# Designing a Minibinder Against a WYL Domain-Containing Protein

The target is a WYL domain-containing protein from Bacillaceae.

Target sequence: MQAFAVVHPIIELDDCIIIEFLDETEPKDSRKYRLFLGKRTMQVSKLIVFRPTLESWQDITSMISPFYLASLRTKLLEQTADYMDKKDAIS

Starting binder sequence: MTEEEERGFERLLELPPEEQNRVAMEAVEEVGQKEAVQGMLIGFQIRLAAAEDEEELREIKRRMREEAEELLKDPELRRAFRALVRAAQ

A model of the two together, with the target as the first chain:
């Protein structure tokens, strides 16, 4: 079971969509991750991680297989849909 | 984990991401648990990529080994994990 959890509704910009998520297995202040999607294509363009010690973002896209970036995108989008559905059901 | 499983897991984590992906495809073909197999490797790759220096990488690998022990308690995840380790050899 994946330990990554979406923490905000998607962020929409003019040309891209950003999904921000955390790794829930980390024992200290969790690193924030951002997955960037082209708005029309919905293809992954970038994955970045915030390094709290260095207080900077680092691009790790090339370190992850494109196949798994696509799988990650699908899983995170499912979480955003589930999040919205659960919020509506509760209300 | 058995000693054999630990060595196989370490080999898996030392593979380049493209080879890990090939190993995952072989494991899925063997056991058919695409969600479990891919979910494990996606998590491994992202966590390894987040490491900035050797100390951090070593700690991340240590924690992933401990998490593997928890995975082995679930029969379904155990099958997926063992298929990955077997394919990595």
């Amino acid at each position: 079971m994946q330990a990554f959890a979406v923490v905000h509704p998607i962020i929409e910009l003019d040309d891209c969509i950003i999904i921000e998520f955390l790794d829930e297995t980390e024992p200290k202040d969790s690193r924030k991750y951002r997955l960037f999607l082209g708005k029309r294509t919905m293809q992954v363009s970038k994955l970045i991680v915030f390094r709290p010690t260095l207080e900077s973002w680092q691009d790790i896209t090339s370190m992850i297989s494109p196949f798994y970036l696509a799988s990650l995108r699908t899983k995170l989008l499912e979480q955003t849909a589930d999040y919205m559905d659960k919020k509506d059901a509760i209300s | 984990m058995t000693e054999e499983e630990e060595r196989g897991f370490e080999r898996l984590l030392e593979l380049p991401p493209e080879e890990q992906n090939r190993v995952a495809m072989e494991a899925v073909e063997e056991v058919g648990q695409k969600e479990a197999v891919q979910g494990m490797l996606i998590g491994f790759q992202i966590r390894l990529a987040a490491a900035e220096d050797e100390e951090e990488l070593r700690e991340i690998k240590r924690r992933m080994r401990e998490e593997a022990e928890e995975l082995l308690k679930d029969p379904e995840l155990r099958r997926a994990f063992r298929a990955l380790v077997r394919a990595a050899q």

Every structure and every effect on binding described here was computed by a structure prediction model, which scored the modelled interfaces; nothing was measured in a laboratory.

## Asn21Asp/Glu35Met

The first variant changed two binder residues, Asn21 in helix 2 and Glu35 in helix 3, and its predicted binding was about the same as that of the starting design. The starting design therefore remained the parent sequence. Asn21 had rested against the target's Tyr68, whereas Asp21 formed a hydrogen bond to the target's Ser65. Glu35 had made a salt bridge with the target's Lys75, and Met35, which carries no charge, found no steady partner on the target. The pair alone cannot show whether one change offset the other.

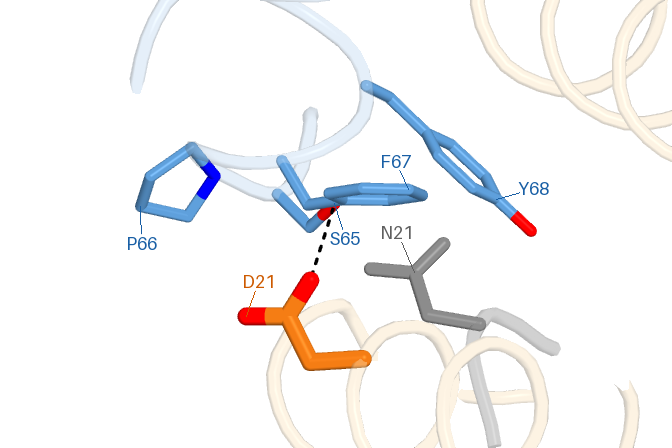
Close-up of Asn21Asp, with the old side chain in gray, the new one in orange and the target's Ser65, Pro66, Phe67 and Tyr68 in blue. These views use one predicted model apiece and draw its polar contacts as dashes; the text follows the consensus of the predictions, so the two can differ.

## Ile46Phe

Replacing Ile46, in the binder's helix 3, with phenylalanine gave weaker predicted binding, and the parent sequence was kept. Ile46 had sat among the target's Phe4, Tyr33 and Leu72, a largely non-polar group. With Phe46 the model no longer settled on a reliable placement of the binder, so no new contacts can be read. Phenylalanine is also non-polar, so the likelier problem is its larger, aromatic side chain.

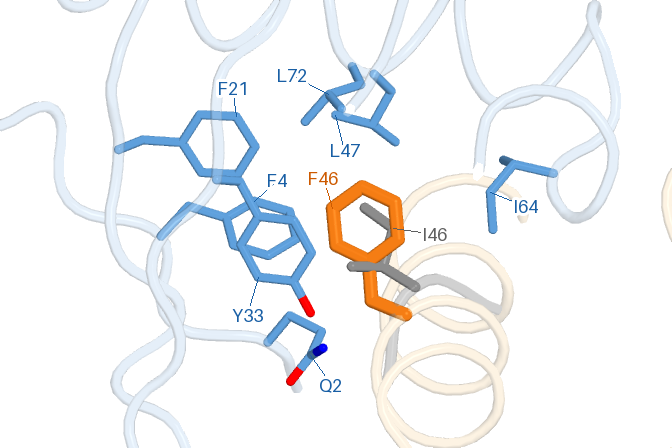
Close-up of Ile46Phe, with the target's Gln2, Phe4, Phe21, Tyr33, Leu47, Ile64 and Leu72.

## Asn21Asp

Here the helix 2 mutation was tested by itself, and predicted binding again hardly moved. The parent sequence stayed as it was. As in the double variant, contact with the target's Tyr68 gave way to a hydrogen bond between Asp21 and the target's Ser65. One polar side chain replaced another of similar size, which may be why the exchange was nearly neutral. Read beside the earlier pair, this result also suggests that losing Glu35's salt bridge cost little in the calculation.

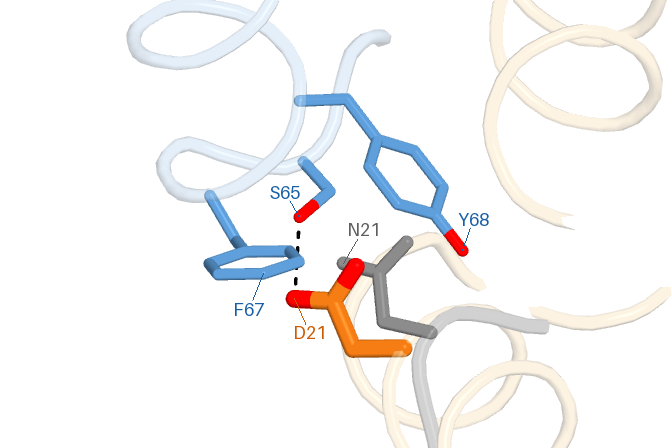
Close-up of Asn21Asp as a single mutation, with the target's Ser65, Phe67 and Tyr68.

## Arg47Phe/Ala49Tyr

This variant placed two aromatic residues in helix 3, and it was disfavored by the calculation, so neither mutation was carried forward. In the parent, Arg47 formed a salt bridge with the target's Asp23 and a hydrogen bond to its Thr25. Ala49 lay against the target's Ile60 and Met63, while its backbone hydrogen-bonded to the target's Arg51. The variant's position on the target was not predicted reliably, so its own contacts are unknown. Phenylalanine cannot replace arginine's positive charge, and tyrosine is far bulkier than alanine; either could have contributed, and the pair does not separate them.

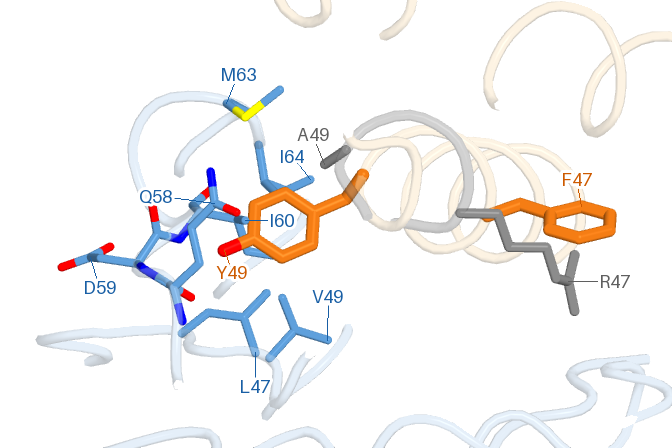
Close-up of Ala49Tyr and Arg47Phe, the variant laid onto the earlier design's pose, with the target's Leu47, Val49, Gln58, Asp59, Ile60, Met63 and Ile64.

## Gly39Asp

Changing Gly39, in helix 3, to aspartate gave stronger predicted binding, and this variant became the new parent sequence. Glycine, with no side chain to offer, had made only marginal contact with the target's Gln2. Asp39 reached the target's Met1 and Lys75 and formed a salt bridge with the lysine. The opposite charges probably account for at least part of the gain. Elsewhere on the binder, Pro17 now met the target's Tyr68, Asn21 met its Phe67 and Ala49 met its Ile64.

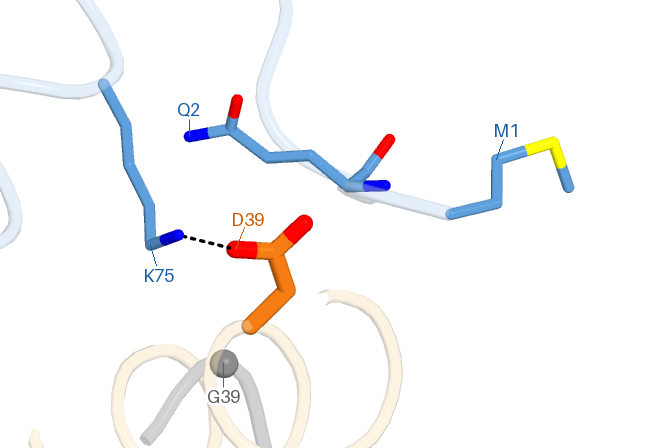
Close-up of Gly39Asp, with the target's Met1, Gln2 and Lys75.

## Ile46Phe/Glu56Pro

With Asp39 now in the parent, phenylalanine was placed at position 46 again, this time alongside a proline at position 56 in helix 4. Predicted binding was far weaker, and the parent sequence was retained. Ile46 still occupied its place beside the target's Phe4, Tyr33 and Leu72, and Glu56 made a salt bridge with the target's Arg31. The model gave no dependable placement for the variant. Proline removes the negative charge and is also generally a poor fit within a helix, but its share of the loss cannot be isolated from that of Phe46.

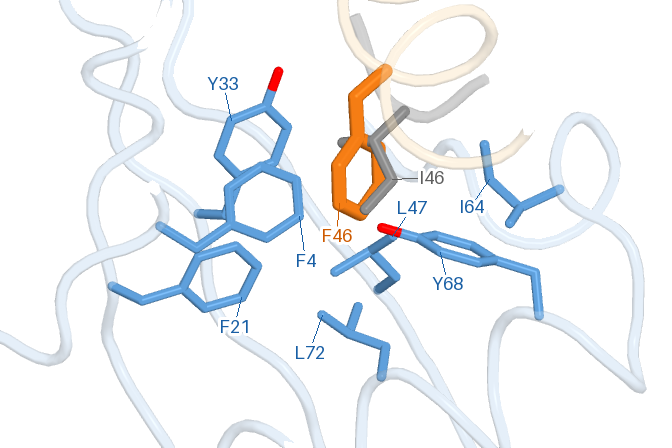
Close-up of Ile46Phe, with the target's Phe4, Phe21, Tyr33, Leu47, Ile64, Tyr68 and Leu72.

## Asn21Trp/Ile42Trp

Two tryptophans, one in helix 2 and one in helix 3, made predicted binding weaker, and both were dropped. Trp21 kept Asn21's contact with the target's Phe67 but lost the one with Tyr68. Trp42 held on to the target's Tyr68 and Lys75, gave up Ser71, and added Phe4 and Leu72. Around them, Pro17 shifted from the target's Tyr68 to its Met63, and Asp39 no longer lay against Lys75. New aromatic contacts did not bring a better prediction; the bulk of the side chains may have disturbed their surroundings, though the pair does not show which tryptophan mattered more.

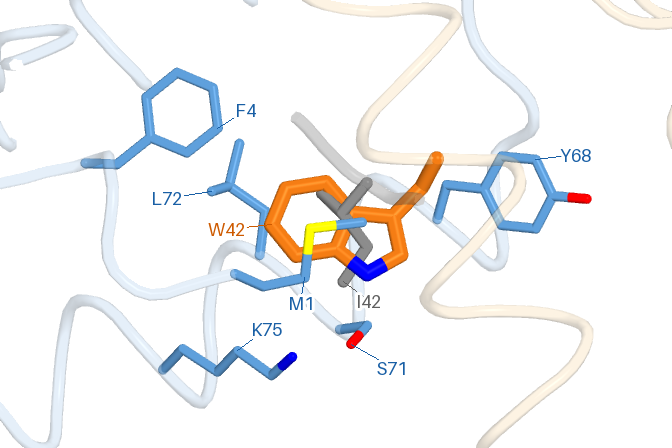
Close-up of Ile42Trp, with the target's Met1, Phe4, Tyr68, Ser71, Leu72 and Lys75.

## Ile46Ala

Cutting Ile46 back to alanine left predicted binding far weaker, so isoleucine stayed in the parent sequence. The parent's side chain filled space beside the target's Phe4, Tyr33 and Leu72. Alanine is non-polar too, but much smaller, and probably left that space poorly filled. The model could not place this variant reliably either.

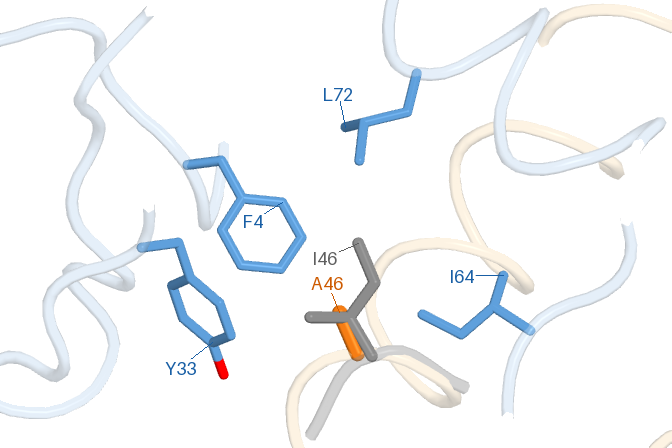
Close-up of Ile46Ala, with the target's Phe4, Tyr33, Ile64 and Leu72.

## Pro17Leu/Glu52Ile

This variant altered Pro17 in helix 2 and Glu52 in a loop, and the calculation disfavored it. The parent sequence did not change. Leu17 moved from the target's Ser65 and Tyr68 to its Met63 and Ile64. Ile52 stayed against the target's Arg51 and added Leu54, but lost the salt bridge that Glu52 had made with that arginine. The lost charge pairing is a plausible reason for the decline, although the mutations were not separated. The backbone of binder residue Gln20 gained a hydrogen bond to the target's Tyr68, evidently without making up the difference.

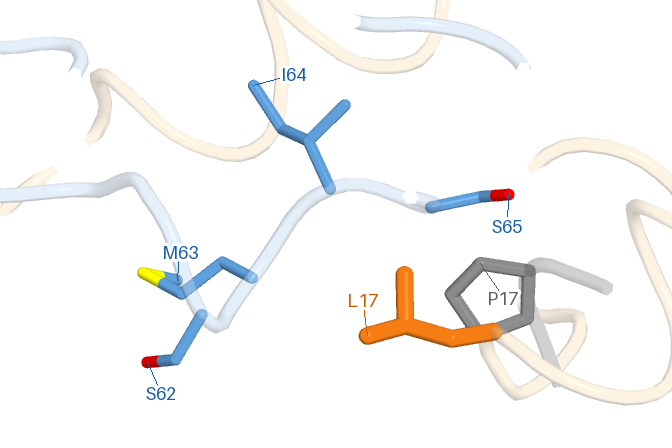
Close-up of Pro17Leu, the old binder laid onto the new pose, with the target's Ser62, Met63, Ile64 and Ser65.

## Ile60Leu

Swapping Ile60 for leucine in helix 4 left predicted binding about the same, and the parent sequence kept its isoleucine. Neither side chain made steady contact with the target. The two are non-polar and equal in size, so a small effect is unsurprising. A few contacts shifted elsewhere: Pro17 traded the target's Tyr68 for Ile64, for example, and Gln38 gained Phe67.

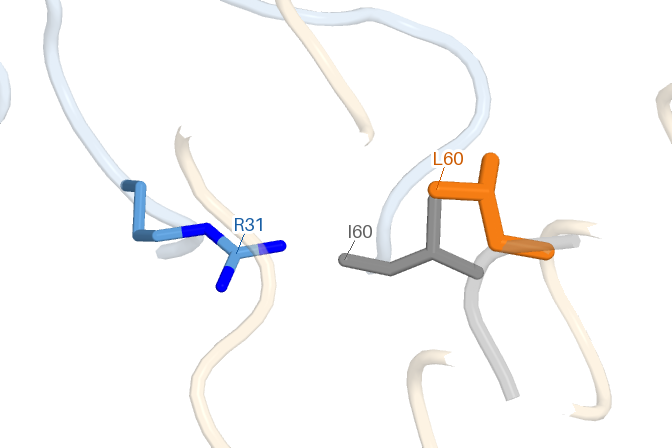
Close-up of Ile60Leu, with the target's Arg31.

## Gln20Met/Ile46Asp

In this variant Gln20, in helix 2, became methionine and Ile46 became aspartate; predicted binding was far weaker, and neither mutation was kept. Gln20 had hydrogen-bonded to the target's Tyr68, while Ile46 had its usual neighbors, Phe4, Tyr33 and Leu72. No trustworthy placement came out of the prediction. A negative charge is likely to be unwelcome in such non-polar surroundings, although the loss of Gln20's hydrogen bond may have added to the damage.

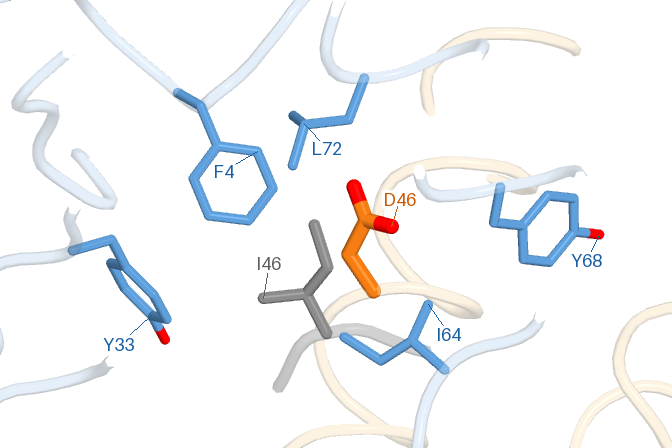
Close-up of Ile46Asp, the variant laid onto the earlier design's pose, with the target's Phe4, Tyr33, Ile64, Tyr68 and Leu72.

## Ala51Leu

Ala51 lies in the loop after helix 3, and replacing it with leucine weakened predicted binding. The parent sequence again stood. Ala51 had only grazed the target's Arg31 and Arg51, and Leu51 made an equally slight contact with its Gln58. Further away, Asn21 lost the target's Phe67 and Pro17 moved from Tyr68 to Met63, while the side chain of Gln45 gained a hydrogen bond to the backbone of the target's Ser65. These mixed changes do not clearly explain the result.

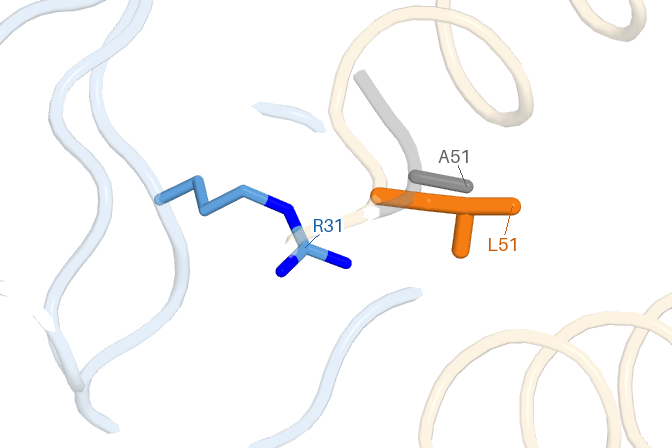
Close-up of Ala51Leu, with the target's Arg31.

## Ile46Tyr

Tyrosine at position 46 made predicted binding far weaker, and the parent sequence retained Ile46. Once more the residue being replaced was the one beside the target's Phe4, Tyr33 and Leu72, and once more the model lost a reliable placement. Tyrosine is larger than isoleucine and carries a polar hydroxyl group, and either feature may have been unsuitable here.

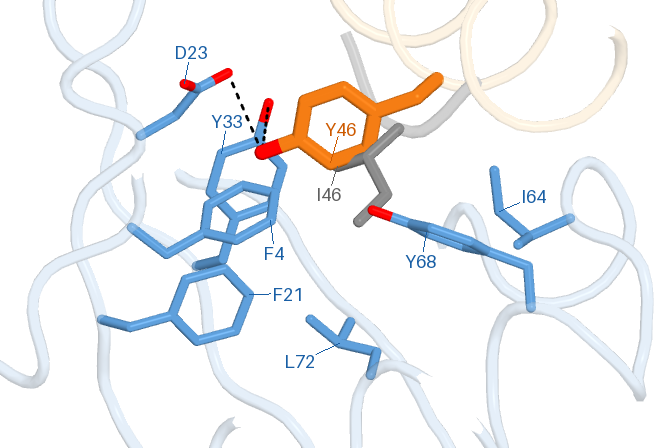
Close-up of Ile46Tyr, with the target's Phe4, Phe21, Asp23, Tyr33, Ile64, Tyr68 and Leu72.

## Pro17Tyr

Putting tyrosine in place of Pro17 had little effect on predicted binding, and proline was kept. Pro17 had touched the target's Ser65 and Tyr68; Tyr17 turned to its Met63 instead. Ile42 gained the target's Met1 and Gln45 gained its Ile64, but Glu52 lost its salt bridge with the target's Arg51. Gains and losses may have roughly balanced.

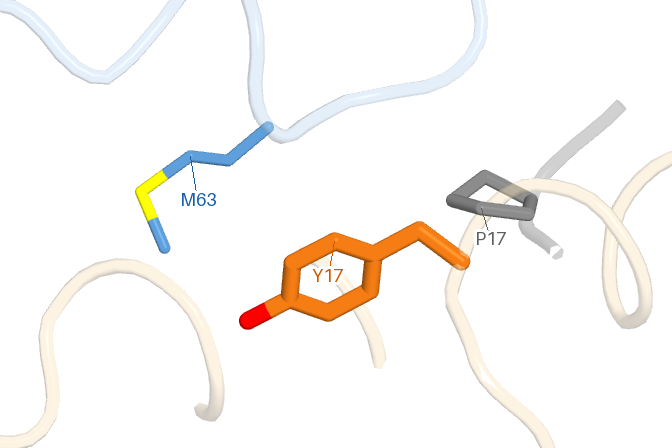
Close-up of Pro17Tyr, the old binder laid onto the new pose, with the target's Met63.

## Pro17Lys

A lysine at the same position also left predicted binding about where it was, and the parent sequence was unchanged. Lys17 kept contact with the target's Ser65 and exchanged Tyr68 for Met63. Gln45's side chain gained a hydrogen bond to the backbone of Ser65, while Asp39 no longer lay against Lys75. Since an aromatic and a charged side chain were both tolerated here, position 17 seems undemanding.

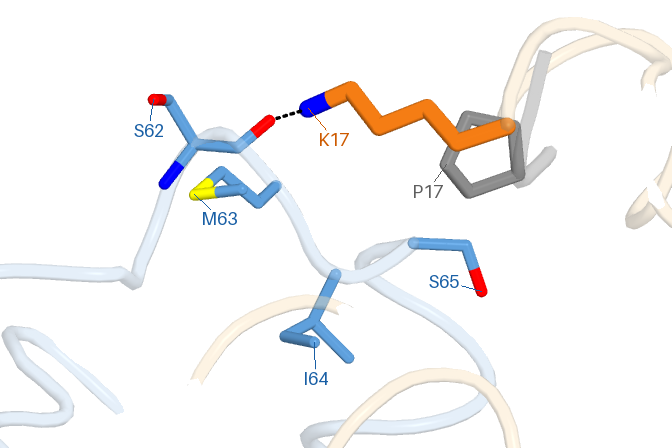
Close-up of Pro17Lys, the old binder laid onto the new pose, with the target's Ser62, Met63, Ile64 and Ser65.

## Ala50Gly

Trimming Ala50, in helix 3, to glycine produced no real change in predicted binding, and alanine remained in the parent sequence. Ala50 had lain against the target's Tyr33, and its backbone had hydrogen-bonded to Arg31. Gly50 gave up the contact with Tyr33, but its backbone bonded to both Arg31 and Arg51 of the target. Glycine keeps the backbone that makes these bonds, which may be why so little was lost.

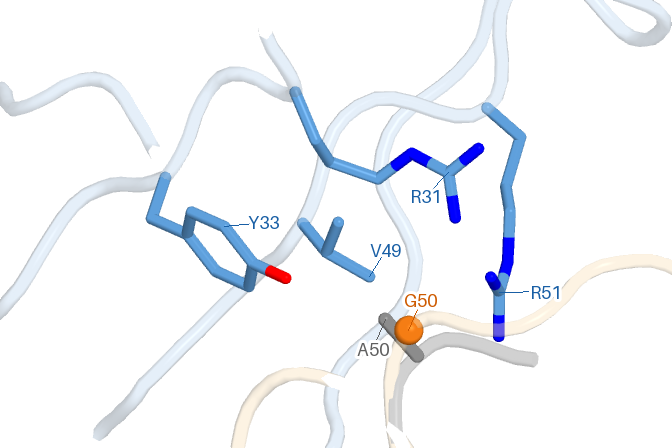
Close-up of Ala50Gly, with the target's Arg31, Tyr33, Val49 and Arg51.

## Ile42Met/Phe44Tyr

This pair of helix 3 mutations was favored by the calculation, and both passed into a new parent sequence alongside Asp39. Met42 stayed with the target's Tyr68 and Ser71 but exchanged Lys75 for Leu72, a non-polar partner that should suit methionine. Phe44 had no steady contact, and Tyr44 made only a slight one with the target's Gln2. In addition, Asn21's side chain gained a hydrogen bond to the backbone of the target's Phe67. Met42 had the clearer change in contacts, but neither mutation was tested alone, so the credit remains undivided.

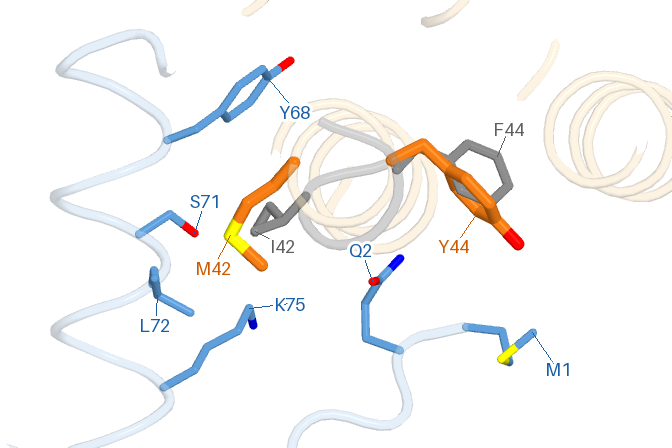
Close-up of Ile42Met and Phe44Tyr, with the target's Met1, Gln2, Tyr68, Ser71, Leu72 and Lys75.

## Leu41Met

Exchanging Leu41 for methionine, next to Met42 in helix 3, made predicted binding far stronger, and the mutation was carried forward. Both the old and the new side chain lay against the target's Tyr68. Nearby, Asp39 gained the target's Gln2 and Met42 gained its Phe4, whereas Gln38 lost its contact and hydrogen bond with Tyr68, and Arg47 lost Phe4. Methionine's longer, more flexible side chain may suit this surface, but the listed contacts do not explain so large an effect.

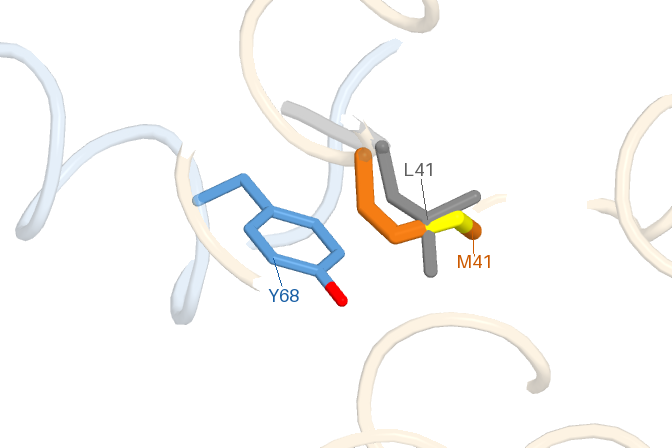
Close-up of Leu41Met, with the target's Tyr68.

## The best design overall

The last variant was the best of all, with far stronger predicted binding than the starting design. It carries Gly39Asp, Leu41Met, Ile42Met and Phe44Tyr.

Final binder sequence: MTEEEERGFERLLELPPEEQNRVAMEAVEEVGQKEAVQDMMMGYQIRLAAAEDEEELREIKRRMREEAEELLKDPELRRAFRALVRAAQ

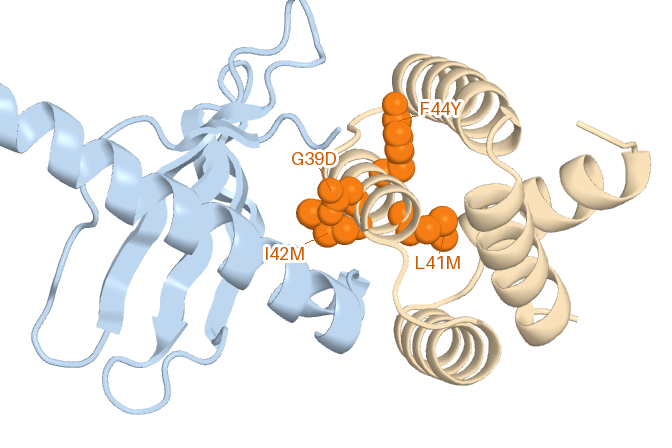
The whole final complex, with the target in pale blue, the binder in pale orange and the side chains that differ from the start shown as orange spheres.

## What this target wants from a binder

The predictions favor a binder whose helix 3 presents a non-polar center with charged residues around it. Position 46 is the most demanding. It faces the target's Phe4, Tyr33 and Leu72, and isoleucine outperformed everything tried there: phenylalanine and tyrosine were larger, alanine was smaller, and aspartate, tested only together with Gln20Met, was charged. A mid-sized, non-polar side chain is the safest choice.

Positions 41 and 42 favor methionine near the target's Tyr68 and Leu72. The evidence is strongest for Met41, which was tested alone; Met42 arrived together with Tyr44. The tryptophan at position 42 came in a disfavored pair, so greater bulk there is a risk rather than a proven fault.

Around this center, charge should complement charge. Asp39 opposite the target's Lys75 was favored as a single mutation. Arg47 opposite Asp23, Glu52 opposite Arg51 and Glu56 opposite Arg31 are sensible to keep, though each was replaced only in combination with another mutation. Not every salt bridge appears essential, since losing Glu35's cost little in a variant made before Asp39 was present.

Small residues belong where helix 3 meets the following loop. Leucine at position 51 was disfavored, glycine at position 50 was tolerated, and tyrosine at position 49 appeared only in a disfavored pair. Positions 17, 21 and 60 leave more freedom: several single mutations there were nearly neutral, although Leu17 and Trp21 each formed part of a weaker pair. The predictions therefore favor protecting Ile46 and its charged surroundings first, then refining the neighboring non-polar contacts, and avoiding oversized side chains at the center.